What a ferredoxin-like protein surface asks of an antibody

The target is subunit I of the chloroplast NAD(P)H-quinone oxidoreductase, a small protein whose cysteine-rich motifs are typical of those that hold iron-sulfur clusters. The binder is an antibody Fv, made of a heavy chain variable domain (HC) and a light chain variable domain (LC). Everything below about structure or binding was computed; nothing was measured in a lab, and whether any of these antibodies really binds is unknown.

Target sequence: MTEKVAEKVNIVINQKWCKKCGICAFFCPTNVLELDAKNGVMVKDLSACIKCKLCELRCPDFAIEVIVEGDERENTGS
Starting antibody, HC and LC: VH: QVQLVQSGGGLVQPGGSLRVSCAASGFTDSINVIDWVRQAPGKGFEWVGRSISYEGYETTEYAASVRGRFTISRHTSEDLLYLELNTVKTEDTAVYFCARLSRLPAGSKRSGLAIDIWGQGTMVTVSS VL: DIQMTQSPSSVSASVGDRVIITCRASQGIYRNLAWYQQKPGRAPRLLIYDASTLYSGVPSRFSGRGSGTEFTLTINSLQPEDFATYYCQQLFSTPFTFGGGTKVEIK

Backbone model:
Amino acid sequence: MTEKVAEKVNIVINQKWCKKCGICAFFCPTNVLELDAKNGVMVKDLSACIKCKLCELRCPDFAIEVIVEGDERENTGS
Amino acid sequence: QVQLVQSGGGLVQPGGSLRVSCAASGFTDSINVIDWVRQAPGKGFEWVGRSISYEGYETTEYAASVRGRFTISRHTSEDLLYLELNTVKTEDTAVYFCARLSRLPAGSKRSGLAIDIWGQGTMVTVSS
Amino acid sequence: DIQMTQSPSSVSASVGDRVIITCRASQGIYRNLAWYQQKPGRAPRLLIYDASTLYSGVPSRFSGRGSGTEFTLTINSLQPEDFATYYCQQLFSTPFTFGGGTKVEIK
Repeated sequence: MTEKVAEKVNIVINQKWCKKCGICAFFCPTNVLELDAKNGVMVKDLSACIKCKLCELRCPDFAIEVIVEGDERENTGS
Repeated sequence: QVQLVQSGGGLVQPGGSLRVSCAASGFTDSINVIDWVRQAPGKGFEWVGRSISYEGYETTEYAASVRGRFTISRHTSEDLLYLELNTVKTEDTAVYFCARLSRLPAGSKRSGLAIDIWGQGTMVTVSS
Repeated sequence: DIQMTQSPSSVSASVGDRVIITCRASQGIYRNLAWYQQKPGRAPRLLIYDASTLYSGVPSRFSGRGSGTEFTLTINSLQPEDFATYYCQQLFSTPFTFGGGTKVEIK
């Protein structure tokens, strides 16, 4: 069985919880995020997001969440 | 000028312990990422682990081959990192490098990770 | 873990030759690849990052290409100081694995 996932993505950042460490931006493999020294982590280019969720996993303060819509089908892609 | 100077190492028996030190200076970024990699004699490289440091916050990560046996830590001065090798095996024989991981500019809108600064390497020999 | 397969394992070449080294990733890594040069008894040095960007101070005879799973390092007009071992590294996801190396030696 083959499966195609049509996905939309949003990245939600809680600026009150974010300590502006920059880890998520540093390790983003497709340059979606950037650290602004004044405003904290910002989404620079959402269209480049590959939905890997590594930024979410790496955040020590749980300040960033990757929300993937349309990835709720019963079958998984591989 | 960023520099990584290593010390320690040497000969250790299987099951023993050894420390390798890495003196880091000149970092200007808000976070500092130091990777440890090793190279067995005549072989390629194996990533061993990393330390991420940001204003007193530190987290570490280890390769499966060394997890539970090796410890990466930082001296209170934050300029000195340690790799402690415990319960060593003969397959741990290698030159150990500390290495700065950097996100480098790659044109106006891209950047890439790479190791841009390597320590000189420290030989660890595990032999009876 | 992402496996990096590097070929050839060695190549014999003469000064002035073009040398092509290939690195294959077991899954897509986009452009997250670096190339290093190592001489015996020495630490490696960075040549290329982001698949094709030349690091400062590296001669322009070195070039990199590729994205996804297939990458090449090309040395145009091999020089005596280029006899060394070359390694690729993926920087997409941890562990940041290396290729097995390509030794470039004098014919």

Residues are numbered sequentially along each chain. The site is built around a short helical stretch of the target, I23 to F27, which offers a greasy surface dominated by I23, F26 and F27. Around it lie loop residues: C21 and G22 on one side, C28 to N31 on the other, with I50, P60 and D61 nearby. R58 adds a positive charge, and the lysines K19, K20 and K44 sit at the edges.

In the starting model, HC covers most of the helix. I31 and V33 in CDR-H1, R50 and I52 in CDR-H2, and L101 and L113 in CDR-H3 all rest against its hydrophobic side chains. HC R103 uses its side chain to hydrogen-bond to the backbone of target F26 and C28, while HC S111 bonds to target N31 through both its backbone and its side chain. LC covers the neighboring loop: Y30 meets T30 and I50, N32 bonds to the backbone of P29, F92 lies against P29 and I50, and F96 reaches F27. Each candidate below changes one or two residues of the current best design, which we call the parent.

The first candidate paired two HC mutations, Y57V in CDR-H2 and L101W in CDR-H3. Y57 had rested against target P60, and L101 against target F26. Our model suggests that the pair strongly hinders recognition of the target, so the parent stayed as it was. No trustworthy placement emerged for the new side chains, so there are no new contacts to read. Tryptophan is much bulkier than leucine and may not fit against F26, but the loss of the Y57 ring could also have contributed.

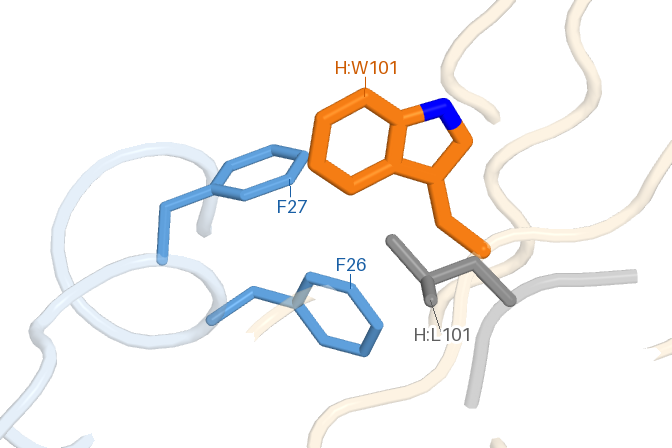
HC L101W near target F26 and F27, with the old side chain in gray, the new one in orange and the target's residues in blue. These views use one predicted model apiece and draw its polar contacts as dashes; the text counts only contacts that most of the models share.

The next candidate changed two CDR-H1 residues on HC, I31A and V33I. I31 had touched target I23 and F26, while V33 had touched F26 and F27. Relative to the parent, the predicted effect on target engagement was a large reduction, and the pair was dropped. The model could not place the variant reliably. Alanine offers far less greasy surface than isoleucine, which may explain part of the loss, though the added bulk at position 33 cannot be ruled out.

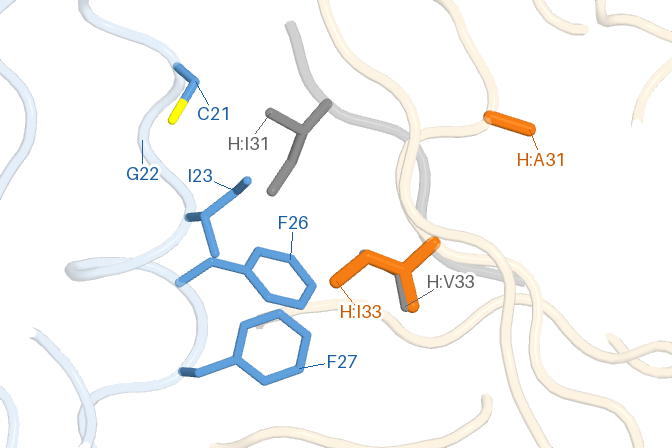
HC I31A and V33I laid onto the earlier design's pose, beside target C21, G22, I23, F26 and F27.

Then came one mutation on each chain: HC L113R in CDR-H3 and LC Y30F in CDR-L1. L113 had packed against target F26, and Y30 against target T30 and I50. One would expect this variant to bind the target far more weakly than the parent, which was kept. Again the model gave no dependable contacts. A charged arginine is a poor match for the greasy ring of F26, so L113R is a reasonable suspect, but the two mutations were not separated.

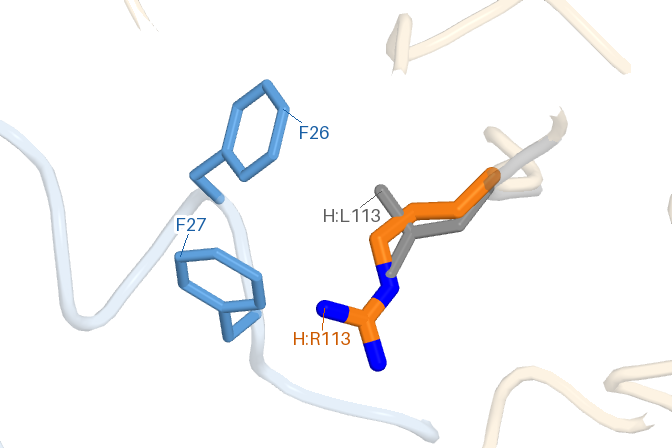
HC L113R laid onto the earlier design's pose, beside target F26 and F27.

Position 31 of HC returned with a single mutation, I31L. The isoleucine there lay against target I23 and F26. Here is the call for I31L: predicted binding is up, and the variant became the new parent. The leucine kept both of those contacts and added one with target G22. Leucine is as greasy as isoleucine but branches differently, and that change of shape probably lets it cover slightly more of the surface.

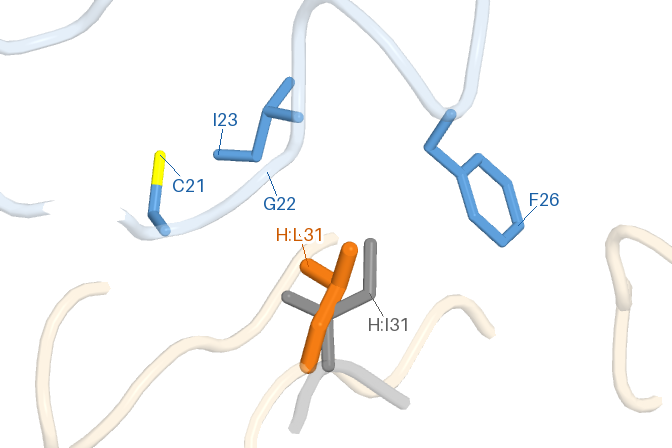
HC I31L beside target C21, G22, I23 and F26.

HC L101V came next, on its own. In the parent, L101 in CDR-H3 still sat against target F26. What happens to predicted binding with L101V is that it goes down, and by a lot, so L101 was retained. The model had no settled position for the valine. Valine is only slightly smaller than leucine, so the likely reading is that this spot needs leucine's full reach, although the missing contacts leave that unproven.

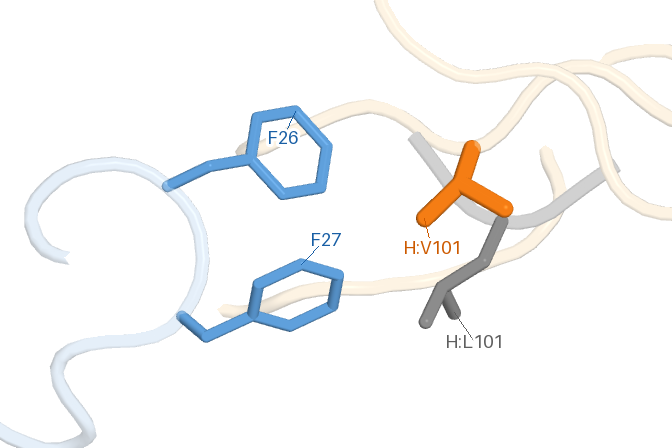
HC L101V beside target F26 and F27.

Another HC pair followed: I52M in CDR-H2 and L101Y in CDR-H3. I52 had bridged target I23 and F27, and L101 had covered F26. The double variant is predicted to bind the target much worse, and the parent was unchanged. No reliable new interface could be described. Tyrosine is larger than leucine and carries a polar hydroxyl, either of which could suit F26 poorly, but the share owed to I52M is unknown.

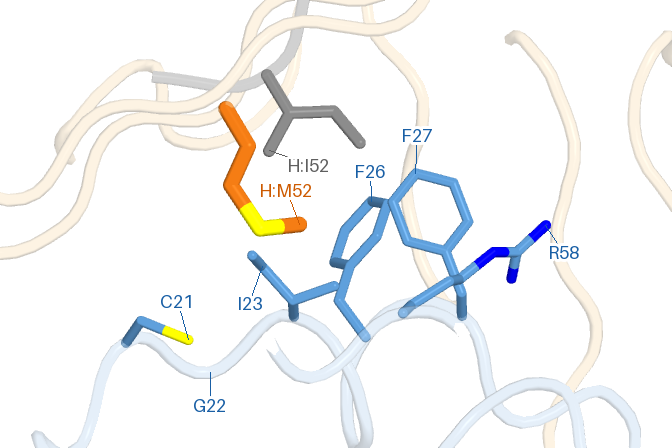
HC I52M beside target C21, G22, I23, F26, F27 and R58.

The next HC pair was E55P in CDR-H2 and K109G in CDR-H3. E55 had no lasting contact with the target, and K109 only brushed against target K44. Our model suggests that together they enhance recognition of the target, and both were carried forward. P55 still made no steady contact, while the backbone of G109 formed a hydrogen bond to K44. Elsewhere, HC Y54 gained contact with I23 and LC F96 was again seen against F27, but HC L31 lost I23 and F26, and Y54 lost a hydrogen bond to the backbone of K19. Removing a positive side chain from beside a positive target lysine may have helped, though the credit cannot be divided between the two mutations.

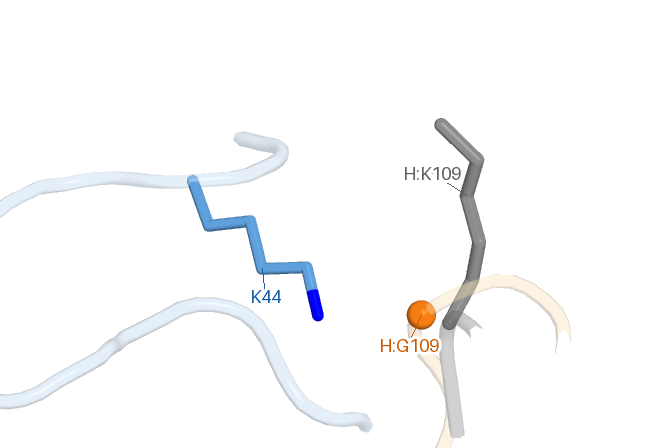
HC K109G beside target K44.

Two more HC residues changed next: Y54K in CDR-H2 and S111D in CDR-H3. Y54 had packed on target C21 and I23, and S111 had held N31 through both backbone and side chain. Relative to the parent, predicted engagement of the target was greatly reduced, and neither mutation was kept. K54 bonded to the backbone of K20 and stayed near C21 but lost I23; D111 kept only its backbone bond to N31. HC L31 and Y57 picked up some contacts, while G109 lost its bond to K44 and LC Y30 lost T30. A lysine placed near target K19 and K20 may be repelled by their like charge, but the pair does not show which mutation did more harm.

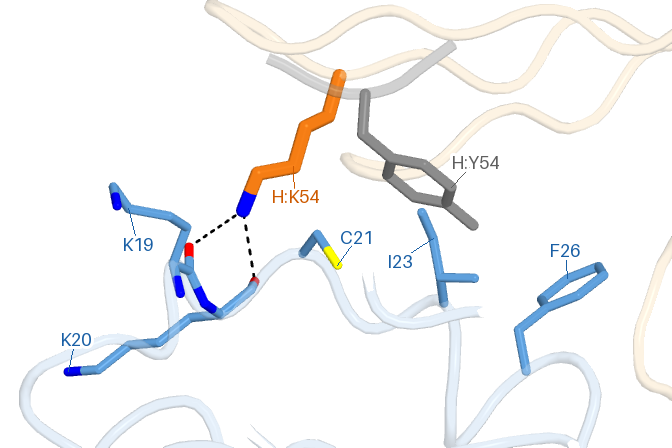
HC Y54K beside target K19, K20, C21, I23 and F26.

HC L113T and LC Y30R were tried together. In the parent, L113 covered target F26, and Y30 lay against T30 and I50. One would expect this variant to bind the target far more weakly than the parent, which therefore stood. The model offered no trustworthy contacts for either new residue. Threonine is smaller and more polar than leucine, which could weaken the packing on F26, but arginine in place of an aromatic ring may matter too.

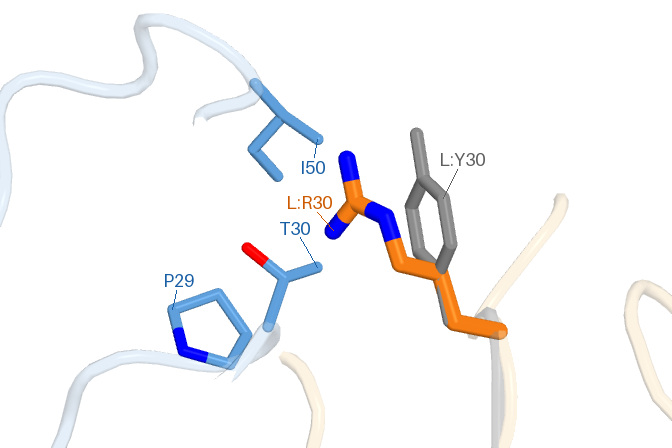
LC Y30R laid onto the earlier design's pose, beside target P29, T30 and I50.

On LC, F92M was tested alone in CDR-L3. F92 had touched both target P29 and I50. Here is the call for F92M: predicted binding is flat, and the parent kept its phenylalanine. The methionine held on to P29 but no longer reached I50. Methionine is also hydrophobic, so it can probably stand in for the ring here, even with one contact fewer.

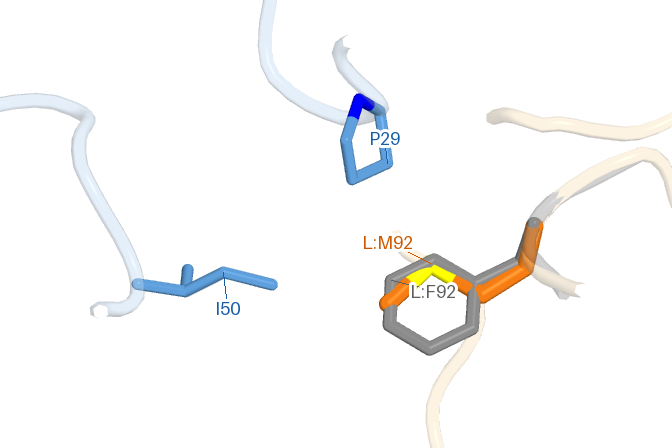
LC F92M beside target P29 and I50.

The following candidate altered neighbors in CDR-H3 of HC, L101G and S102R. L101 was packed on target F26 and F27 in this parent, and S102 only grazed F26. What happens to predicted binding with this pair is that it goes down sharply, and the parent was left alone. No dependable contacts could be assigned. Glycine has no side chain with which to cover the phenylalanines, a likely cause, although the new arginine next door may have added to the damage.

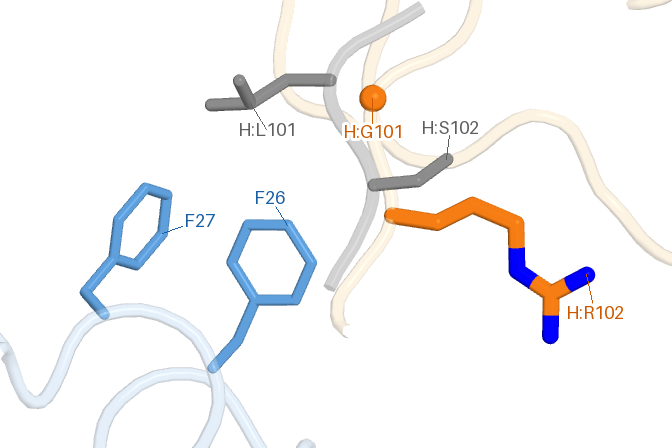
HC L101G and S102R beside target F26 and F27.

HC R103T, also in CDR-H3, was a single mutation. The R103 side chain had hydrogen-bonded to the backbone of target F26 and C28 and had also packed on F26. The R103T variant is predicted to bind the target much worse, so the arginine stayed. The model found no confident arrangement for the threonine. Threonine is much shorter, and it probably cannot replace both the hydrogen bonds and the packing.

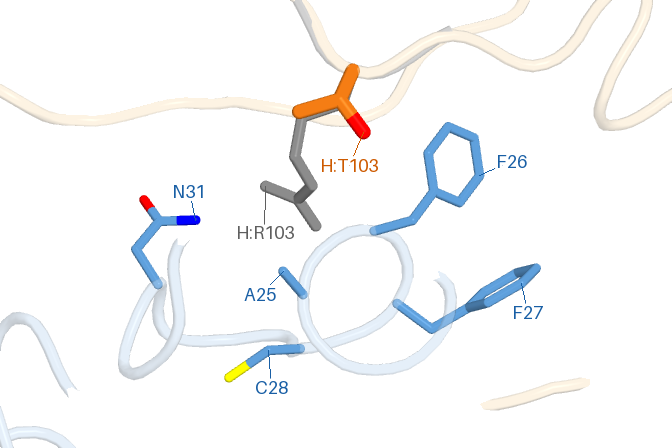
HC R103T laid onto the earlier design's pose, beside target A25, F26, F27, C28 and N31.

The next candidate joined HC S30Y in CDR-H1 with LC T94D in CDR-L3. S30 had no steady contact with the target, and T94 was only marginally in touch with R58. Our model suggests that the pair enhances recognition of the target, and both mutations entered the new parent. D94 formed a salt bridge with R58, while Y30 on HC came only lightly against C21. HC L31 regained I23 and F26, but LC N32 lost its packing on P29 and LC F96 lost F27. Pairing a negative side chain with the positive R58 is the most readable gain, though S30Y was never tested apart from it.

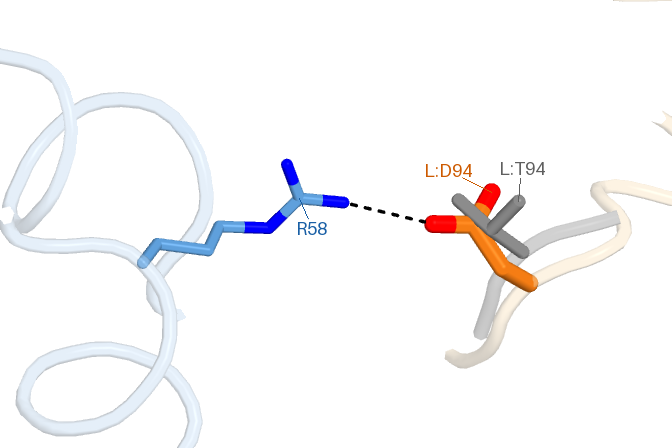
LC T94D beside target R58.

HC S111T revisited CDR-H3 with a single mutation. S111 bonded to target N31 through its backbone and its side chain. Relative to the parent, the predicted effect on target engagement was negligible, and serine was retained. The threonine kept both bonds. Since threonine carries the same hydroxyl group as serine, the extra methyl group appears to be tolerated without adding anything.

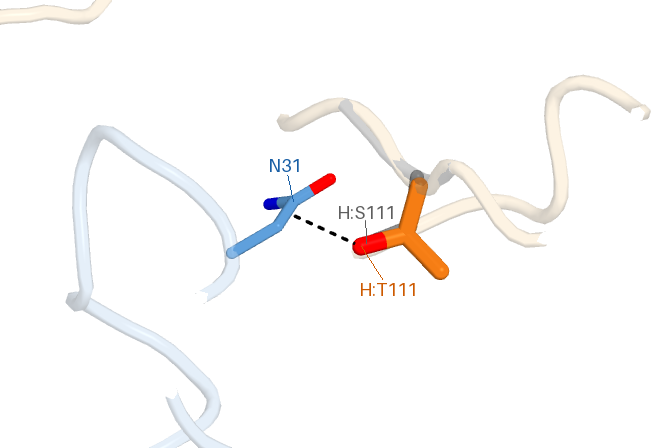
HC S111T beside target N31.

HC Y54V went back to CDR-H2. In the parent, Y54 packed on target C21 and I23. One would expect this variant to bind the target just as tightly as the parent, which was not replaced. The valine kept C21 but lost I23. A small greasy side chain seems to be enough here, so the tyrosine's ring and hydroxyl are probably not essential.

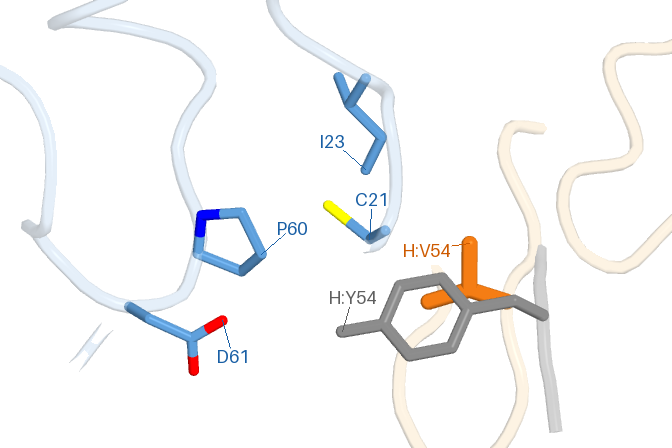
HC Y54V beside target C21, I23, P60 and D61.

The best design overall is therefore the parent that carries S30Y, I31L, E55P and K109G on HC and T94D on LC. It is predicted to bind far better than the starting antibody.

Final antibody, HC and LC: VH: QVQLVQSGGGLVQPGGSLRVSCAASGFTDYLNVIDWVRQAPGKGFEWVGRSISYPGYETTEYAASVRGRFTISRHTSEDLLYLELNTVKTEDTAVYFCARLSRLPAGSGRSGLAIDIWGQGTMVTVSS VL: DIQMTQSPSSVSASVGDRVIITCRASQGIYRNLAWYQQKPGRAPRLLIYDASTLYSGVPSRFSGRGSGTEFTLTINSLQPEDFATYYCQQLFSDPFTFGGGTKVEIK

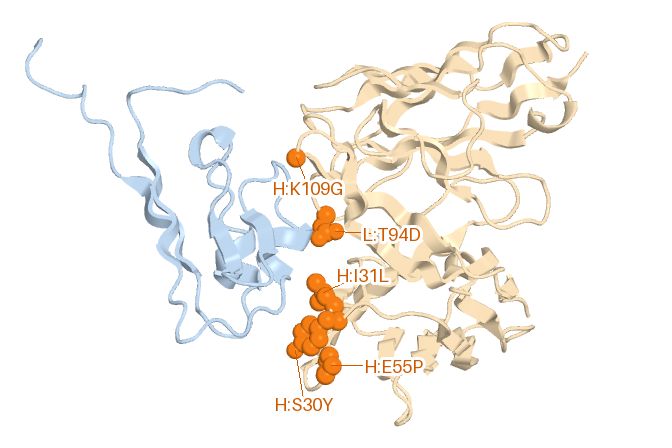
The whole final complex, with the target in pale blue, the binder in pale orange and the side chains that differ from the start shown as orange spheres.

What does this target want from a binder? Above all, the predictions favor a well-fitted greasy surface over I23, F26 and F27. HC position 101 looks the most demanding: valine alone was costly, and tryptophan, tyrosine and glycine each appeared in pairs that failed badly. Leucine is the safe choice there. HC 113 also seems to prefer leucine over arginine or threonine, though both were tested only alongside changes at LC Y30. At HC 31, leucine is favored over isoleucine, and alanine is suspect.

Polar contacts matter where they meet the target's backbone or a matching partner. The predictions favor keeping arginine at HC 103, and a hydroxyl side chain at HC 111, where serine and threonine did equally well facing N31. An acidic residue at LC 94 suits R58, with the caution that it arrived together with S30Y.

Some positions are more forgiving. HC 54 accepts tyrosine or valine, and LC 92 accepts phenylalanine or methionine. The predictions advise against adding positive charge near K19, K20 and K44, although that evidence comes from paired mutations. They also warn against trimming or enlarging the side chain that covers F26 from HC 101.